# Variants of a minibinder against nascent polypeptide-associated complex protein

The starting design was a 64-residue, three-helix minibinder set against the nascent polypeptide-associated complex protein from Thermoproteota.

Target sequence: MRFAVSPRELSKILRRMGVSVEANEVKASRVVIETEDGKRMVMEPEHVMILKIQGQYYMVEIIAPSIEEEKIEEVGEAEKPSLEIREEDVRLVAEQAGVSLEEARKALEETGGDIAAAILKLMERKG

Starting design: PTRAETVRWLELIAELVGALTLAVMQAGGDEDADRAIERIAEDFEREYEEDGTARLFEAFARAQ

Structure prediction before any mutation:
């Protein structure tokens, strides 16, 4: 289904008017706009096209069904529902990263229960 | 070109892109979309030649 003029056709139209444009569609899963007053406008776009105009200016066309507004807050807000750290996860992190259970638990606490992030954090340290 | 002329030029481009997008979204099929695109492009070209806006586009084409 067609949401917009193709990048190729748009470039042809603008060139007829003397405007050099490089247009590319982007498959984006998410677009985030962070405002100066500390808000985040989050959308899951159905169409994203980036226009480079005369090699100097960028214009972005985004079509999305909705925009969700969130505040950019400190990480200290516990928004993650999985705050409980399971002993199985602690053991997995410790085994994969080659560290003690205590260190693995601390890394999981620091990453909010994210096993992959905890392992990466611990492995970067062992370097 | 001046900052105000640059802004106006970019606004005209955004207006064209927006008009084309709306026409495609409102079309009932590909043939209707293609006709609307062609008509909008022709109308923009004609309006720019008659209204003197072509001078803005020429100025920016030379500023490469």
């Amino acid at each position: 289904m067609r949401f917009a003029v193709s990048p190729r056709e748009l470039s042809k139209i603008l060139r007829r008017m003397g405007v050099s444009v490089e247009a590319n569609e982007v498959k984006a899963s998410r677009v985030v706009i962070e405002t100066e007053d500390g808000k985040r406008m989050v959308m899951e776009p159905e169409h994203v096209m980036i226009l480079k105009i005369q090699g100097q200016y960028y214009m972005v066309e985004i079509i999305a069904p909705s925009i969700e507004e969130e505040k950019i807050e400190e990480v200290g807000e516990a928004e993650k529902p999985s705050l409980e750290i399971r002993e199985e996860d602690v053991r997995l992190v410790a085994e994969q990263a080659g560290v003690s259970l205590e260190e693995a638990r601390k890394a999981l606490e620091e990453t909010g229960g994210d096993i992959a992030a905890a392992i990466l954090k611990l492995m970067e340290r062992k370097g | 070109p001046t900052r105000a002329e640059t802004v106006r030029w970019l606004e005209l481009i955004a207006e064209l892109v927006g008009a084309l997008t709306l026409a495609v979204m409102q079309a009932g099929g590909d043939e209707d979309a293609d006709r609307a695109i062609e008509r909008i492009a022709e109308d923009f070209e004609r309006e720019y030649e008659e209204d003197g806006t072509a001078r803005l586009f020429e100025a920016f084409a030379r500023a490469q």

All structures and binding effects described here were computed, and none was measured.

Binder helix 1 lay along a largely hydrophobic surface. Its Trp9, Leu10, Ile13 and Ala14 covered a patch formed by target Val19, Ile53, Tyr57 and Met59. Farther along, its Thr21 hydrogen-bonded to target Glu61, and its Val24 and Met25 met the target's N-terminal loop.

Binder helix 2 ran beside the target helix bearing Ile13 and Met17, forming salt bridges from Asp34 to target Arg2 and from Glu45 to target Arg16. Helix 3 placed Phe57 against target Met17 and Val19. Each step below was made on the template, meaning the best design up to that point.

## 1. Q64E

Per the model, Q64E probably left recognition of the target intact. Gln64, the binder's last residue, had hydrogen-bonded to target Gln54, whereas glutamate found no lasting partner. A bond at a chain end, where motion and water compete with it, may have been worth little. The starting design remained the template.

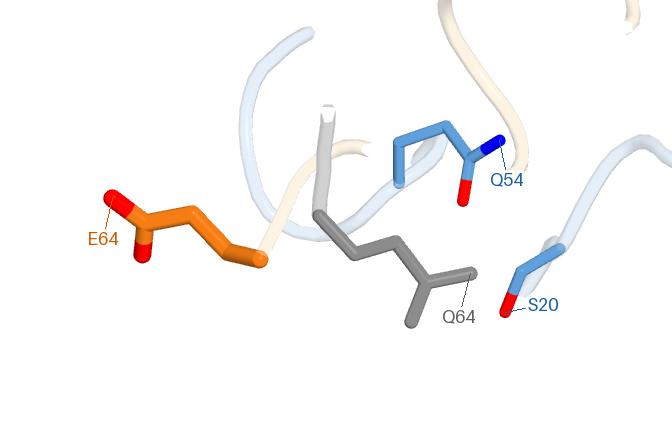
Q64E is shown with the old side chain in gray, the new one in orange, and target Ser20 and Gln54 in blue. Throughout, dashed lines are the polar contacts of just the one model drawn; the description keeps to bonds found in a majority of the models.

## 2. L10P+V24T

For the binder in complex with the target, L10P+V24T was predicted to reduce affinity. Binder Leu10 had rested on target Tyr57 and Met59, and binder Val24 on the target loop from Arg2 to Val5. The variant could not be placed reliably on the target.

Proline lacks the backbone NH that a helix needs, and threonine puts a hydroxyl where a methyl group had been. Either could have contributed, and neither was kept.

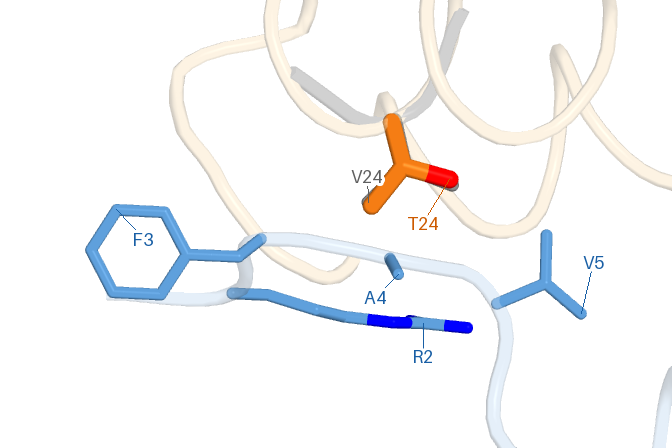
V24T is shown beside target Arg2, Phe3, Ala4 and Val5.

## 3. E45D

With E45D in place, the variant was expected to match the template as a binder. The shorter aspartate preserved the salt bridge to target Arg16. Elsewhere, binder Leu16 came against target Met17 and binder Gln64 against target Gln54, with no evident net benefit. The exact reach of the acid seemed unimportant, and the template kept Glu45.

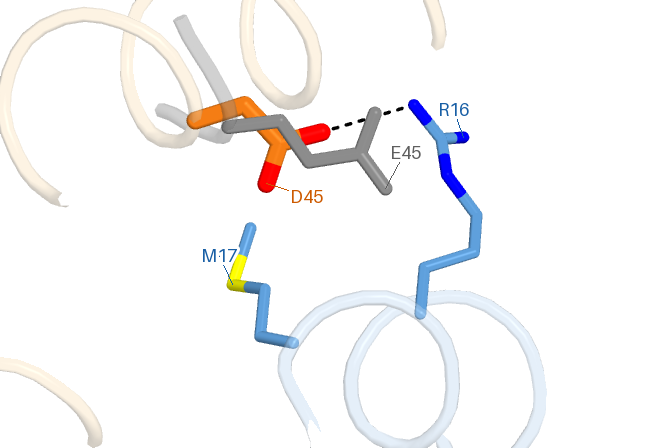
E45D is drawn with target Arg16 and Met17.

## 4. M25L

The model suggested that M25L left target recognition about the same. Both side chains leaned on target Phe3 from the end of binder helix 1. Leucine is similar to methionine in size and hydrophobicity, which probably let it do the same job. The replacement was not carried forward.

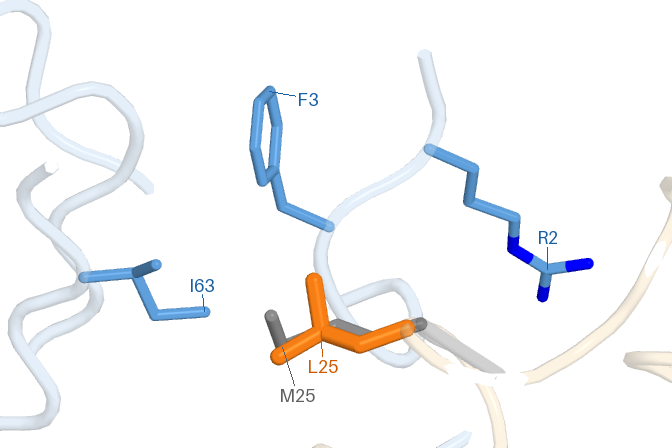
M25L appears with target Arg2, Phe3 and Ile63.

## 5. I13K+Q64V

In the modelled complex, I13K+Q64V was a strongly affinity-reducing change. Binder Ile13 had nestled among target Val19, Ile53 and Met59, while binder Gln64 had bonded to target Gln54. No dependable binding arrangement emerged for the variant.

Burying a lysine charge among nonpolar side chains is usually costly and offered a plausible explanation, although neither replacement was tested alone. The template was unchanged.

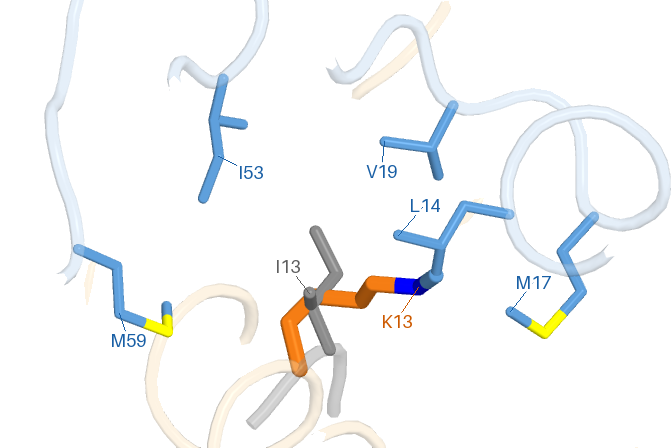
I13K is shown among target Leu14, Met17, Val19, Ile53 and Met59.

## 6. A41T

Once A41T was made, the variant was predicted to outperform the template. Threonine, like alanine before it, touched target Ile13 from binder helix 2. Nearby, target Met17 gained a contact with binder Leu16 and lost one with binder Tyr48.

The larger, branched side chain may have adjusted how the binder sat against the target helix. A41T was carried into the new template.

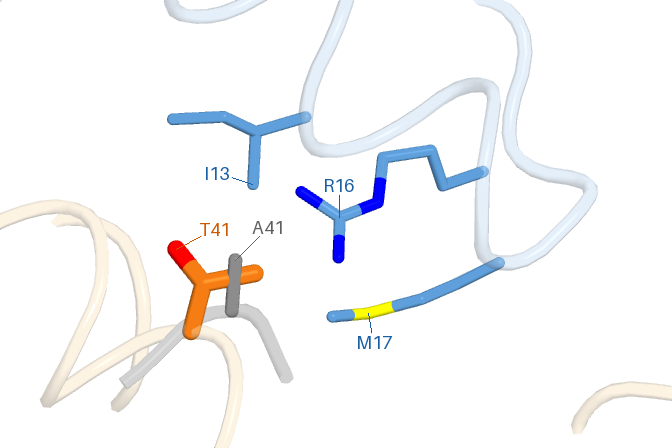
A41T is drawn with target Ile13, Arg16 and Met17.

## 7. W9Y+F44N

According to the model, W9Y+F44N probably impaired recognition. In the template, binder Trp9 spanned target Val19, Ile53, Gln54 and Tyr57. Tyrosine retained Val19 and Gln54, adding a hydrogen bond to the latter, but no longer reached the others. Binder Phe44 had pressed against target Met17, which asparagine only grazed.

Binder Leu10 picked up target Ile53, while binder Val24 lost target Phe3. Both replacements removed hydrophobic surface, which the new bond apparently did not repay, but their shares could not be separated. Neither was kept.

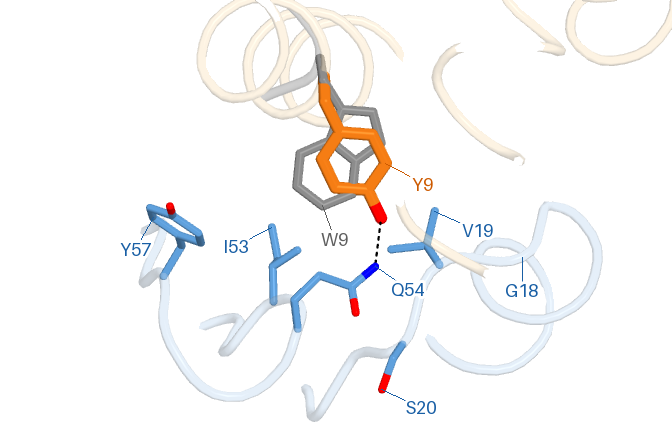
W9Y appears with target Gly18, Val19, Ser20, Ile53, Gln54 and Tyr57.

## 8. E45K

E45K was computed to be an affinity-neutral change. Binder Glu45 had paired with target Arg16 and lain against target Met17. Lysine kept the Met17 contact but brought a positive charge close to the arginine. Tolerance of this reversal suggested that the salt bridge contributed little, perhaps because water screened it. The template stood.

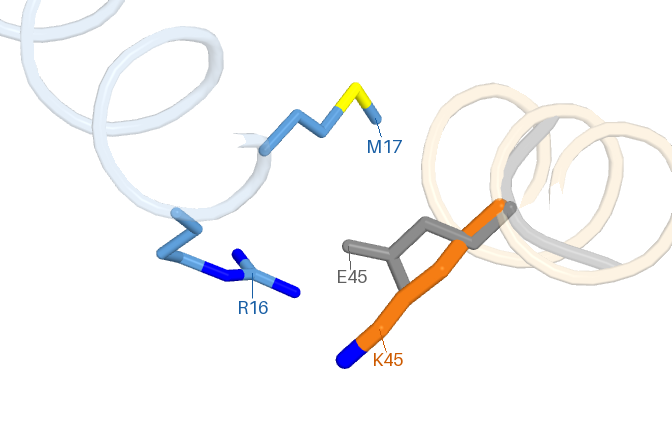
E45K is shown beside target Arg16 and Met17.

## 9. V24D+E45F

Set against V24D+E45F, the template was predicted to remain the better binder. Binder Val24 had contacted target Arg2, Phe3 and Ala4, whereas aspartate sat against Ala4 and Val5 and hydrogen-bonded to their backbone. Binder Phe45 lay along target Arg16 and Met17 without the former salt bridge.

Binder Tyr48 regained target Met17, binder Thr41 lost target Ile13, and binder Asp34 was no longer near the like charge of target Glu9. Stripping water from the new aspartate may have cost more than its bonds returned, but the paired replacements left this unproven. Both were dropped.

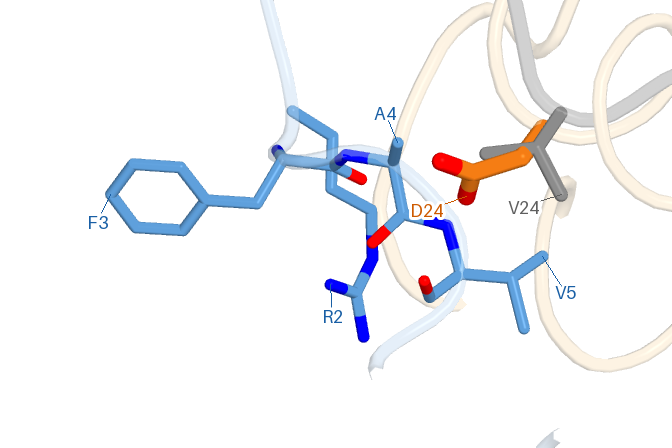
V24D is drawn with target Arg2, Phe3, Ala4 and Val5.

## 10. E45W

Per the model, E45W probably preserved recognition of the target. Tryptophan gave up the salt bridge and rested against target Arg16 and Met17. Contacts from binder Val24 to target Phe3 and from binder Thr41 to target Ile13 disappeared.

Acidic, basic and aromatic residues had now fared alike at binder position 45, marking it as permissive. Glu45 stayed in the template.

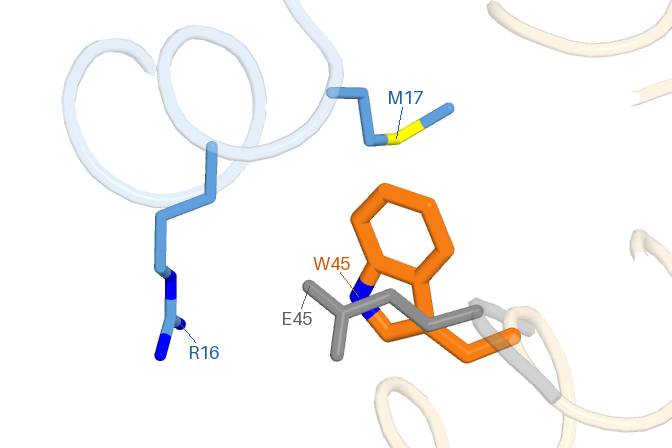
E45W appears beside target Arg16 and Met17.

## 11. A14R+I37L

For the bound complex, A14R+I37L was predicted to lower affinity. Binder position 14 still met target Met59, and binder position 37 still met target Val5. Around them, binder Ile13 lost target Leu14, binder Met25 lost target Ile63, and binder Val24 exchanged target Phe3 for Val5.

The bulk of arginine or the different branching of leucine may have nudged helix 1 out of its close fit. The pair was not adopted.

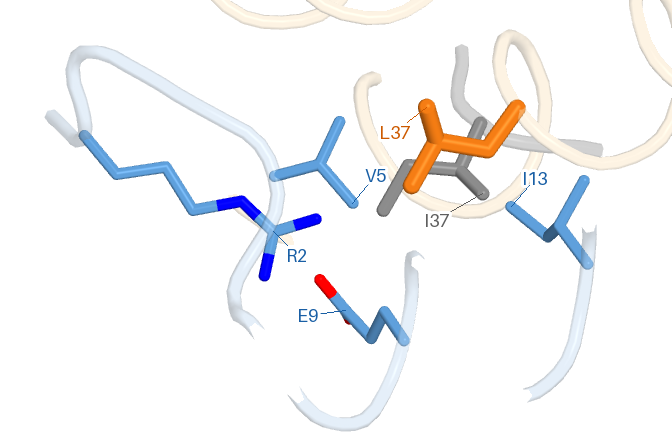
I37L is shown with target Arg2, Val5, Glu9 and Ile13.

## 12. Y48I

With Y48I, the variant was expected to outperform the template by a wide margin. Neither the template's tyrosine nor the new isoleucine, in binder helix 2, held a steady contact with the target, so direct contacts did not explain the result.

Elsewhere, binder Ala61 settled against target Gly18, binder Gln64 hydrogen-bonded to that glycine's backbone, and binder Val24 lost target Phe3. Altered packing within the binder may have repositioned its C-terminal end. Y48I joined A41T in the template.

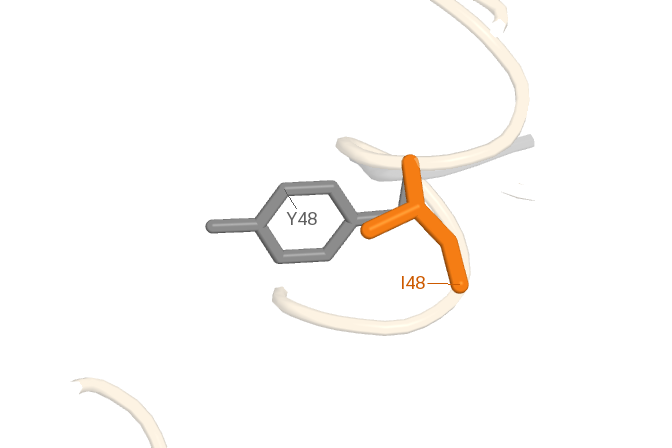
Y48I is shown with no target residue close enough to be drawn.

## 13. A19R+F60Q

The model indicated that A19R+F60Q probably enhanced recognition. Binder position 19, in helix 1, had no persistent target contact as alanine or arginine. In helix 3, binder Phe60 had a backbone hydrogen bond with target Gln54, which glutamine only brushed. Binder Ala61 also lost target Gly18.

The contacts did not account for the gain. A more polar surface may have suited the binder's own fold, but neither replacement was isolated. Both entered the template.

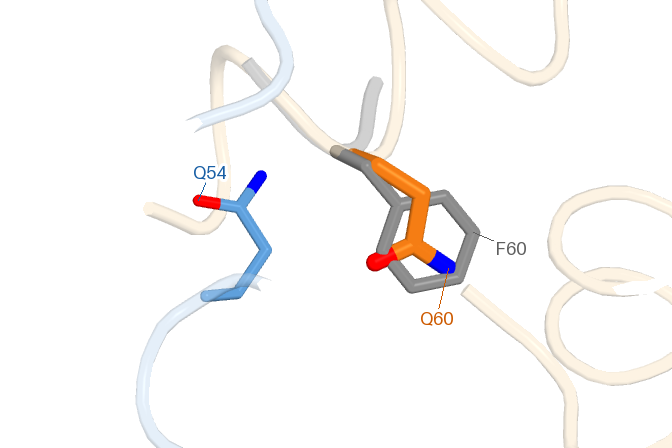
F60Q is drawn with target Gln54.

## 14. A14S+V17F

In the computed complex, A14S+V17F was an affinity-reducing change. Serine kept the contact that binder Ala14 had made with target Met59. Binder Val17 had touched target Leu10, and phenylalanine extended this to target Met49, Leu51 and Glu61.

Wider contact therefore did not ensure a better fit. The ring may have crowded the target's strands, or serine may have been too polar beside methionine or less favorable in the helix. The template was retained.

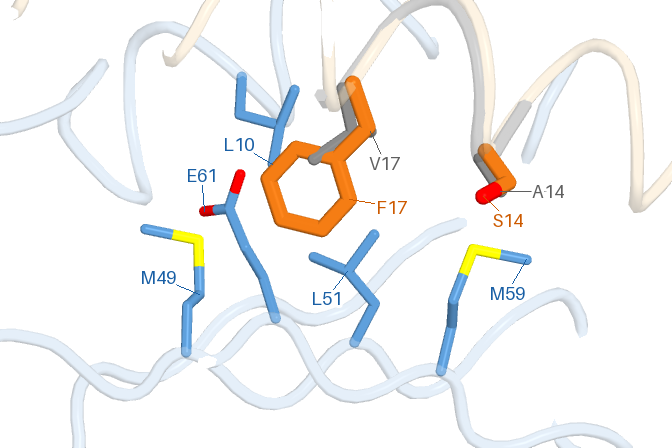
V17F and A14S appear with target Leu10, Met49, Leu51, Met59 and Glu61.

## 15. F44P

Compared with F44P, the template was predicted to be by far the better binder. Binder Phe44 had covered target Met17, and the proline variant had no trustworthy position on the target. The replacement removed an aromatic partner for methionine and probably distorted helix 2 as well, so the loss could not be assigned to the ring alone. Phe44 was kept.

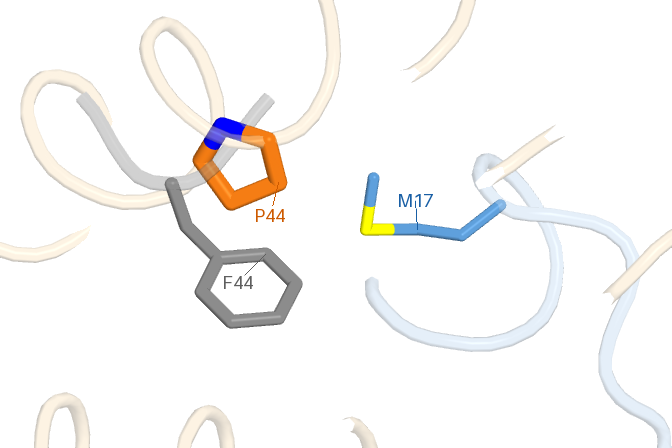
F44P is shown beside target Met17.

## 16. F57Y

Per the model, F57Y probably impaired recognition severely. Binder Phe57 had fitted against target Met17 and Val19. Tyrosine lost both and made only glancing contact with target Gln54. Since the two side chains differ by just a hydroxyl, this nonpolar site seemed to lack either room or a bonding partner for it. The replacement was not kept.

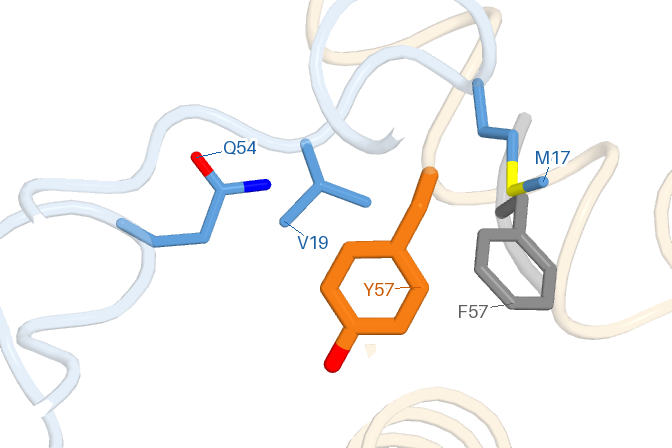
F57Y is drawn with target Met17, Val19 and Gln54.

## The resulting design and what the target favors

The best design carried A19R+A41T+Y48I+F60Q. It was predicted to bind far better than the start, and its interface was modelled with confidence.

Final design: PTRAETVRWLELIAELVGRLTLAVMQAGGDEDADRAIERITEDFEREIEEDGTARLFEAQARAQ

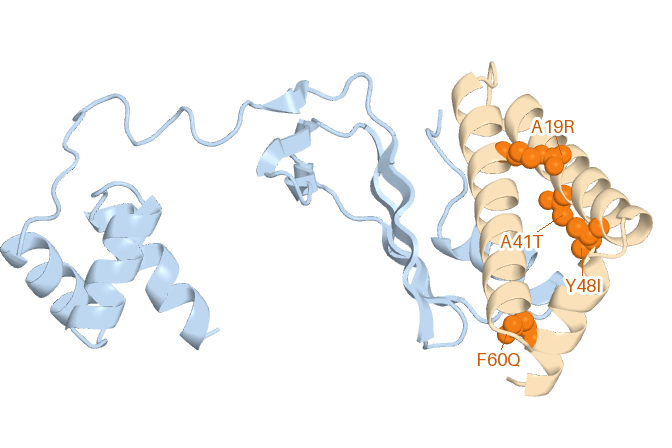
The whole final complex is shown with the target in pale blue, the binder in pale orange, and the side chains that differ from the start as orange spheres.

The predictions favored a hydrophobic face on binder helix 1, with Trp9, Leu10 and Ile13 over target Val19, Ile53, Tyr57 and Met59, and compact nonpolar residues at binder positions 14, 17 and 24. They also favored surrounding target Met17 with binder Leu16, Phe44 and Phe57. The clearest single-replacement evidence supported those two phenylalanines. The polar links from binder Thr21 to target Glu61 and from binder Asp34 to target Arg2 persisted but were never varied.

The predicted gains came from outside this core: threonine at binder position 41, isoleucine at 48, and arginine at 19 together with glutamine at 60. Position 45 accepted very different side chains, while 25 tolerated leucine and 64 glutamate.

The predictions argued against proline in the contacting helices and a hydroxyl on the ring at binder position 57. Less certainly, because those replacements came in pairs, they disfavored charge at binder positions 13, 14 and 24, smaller and more polar residues at 9 and 44, and a bulky ring at 17.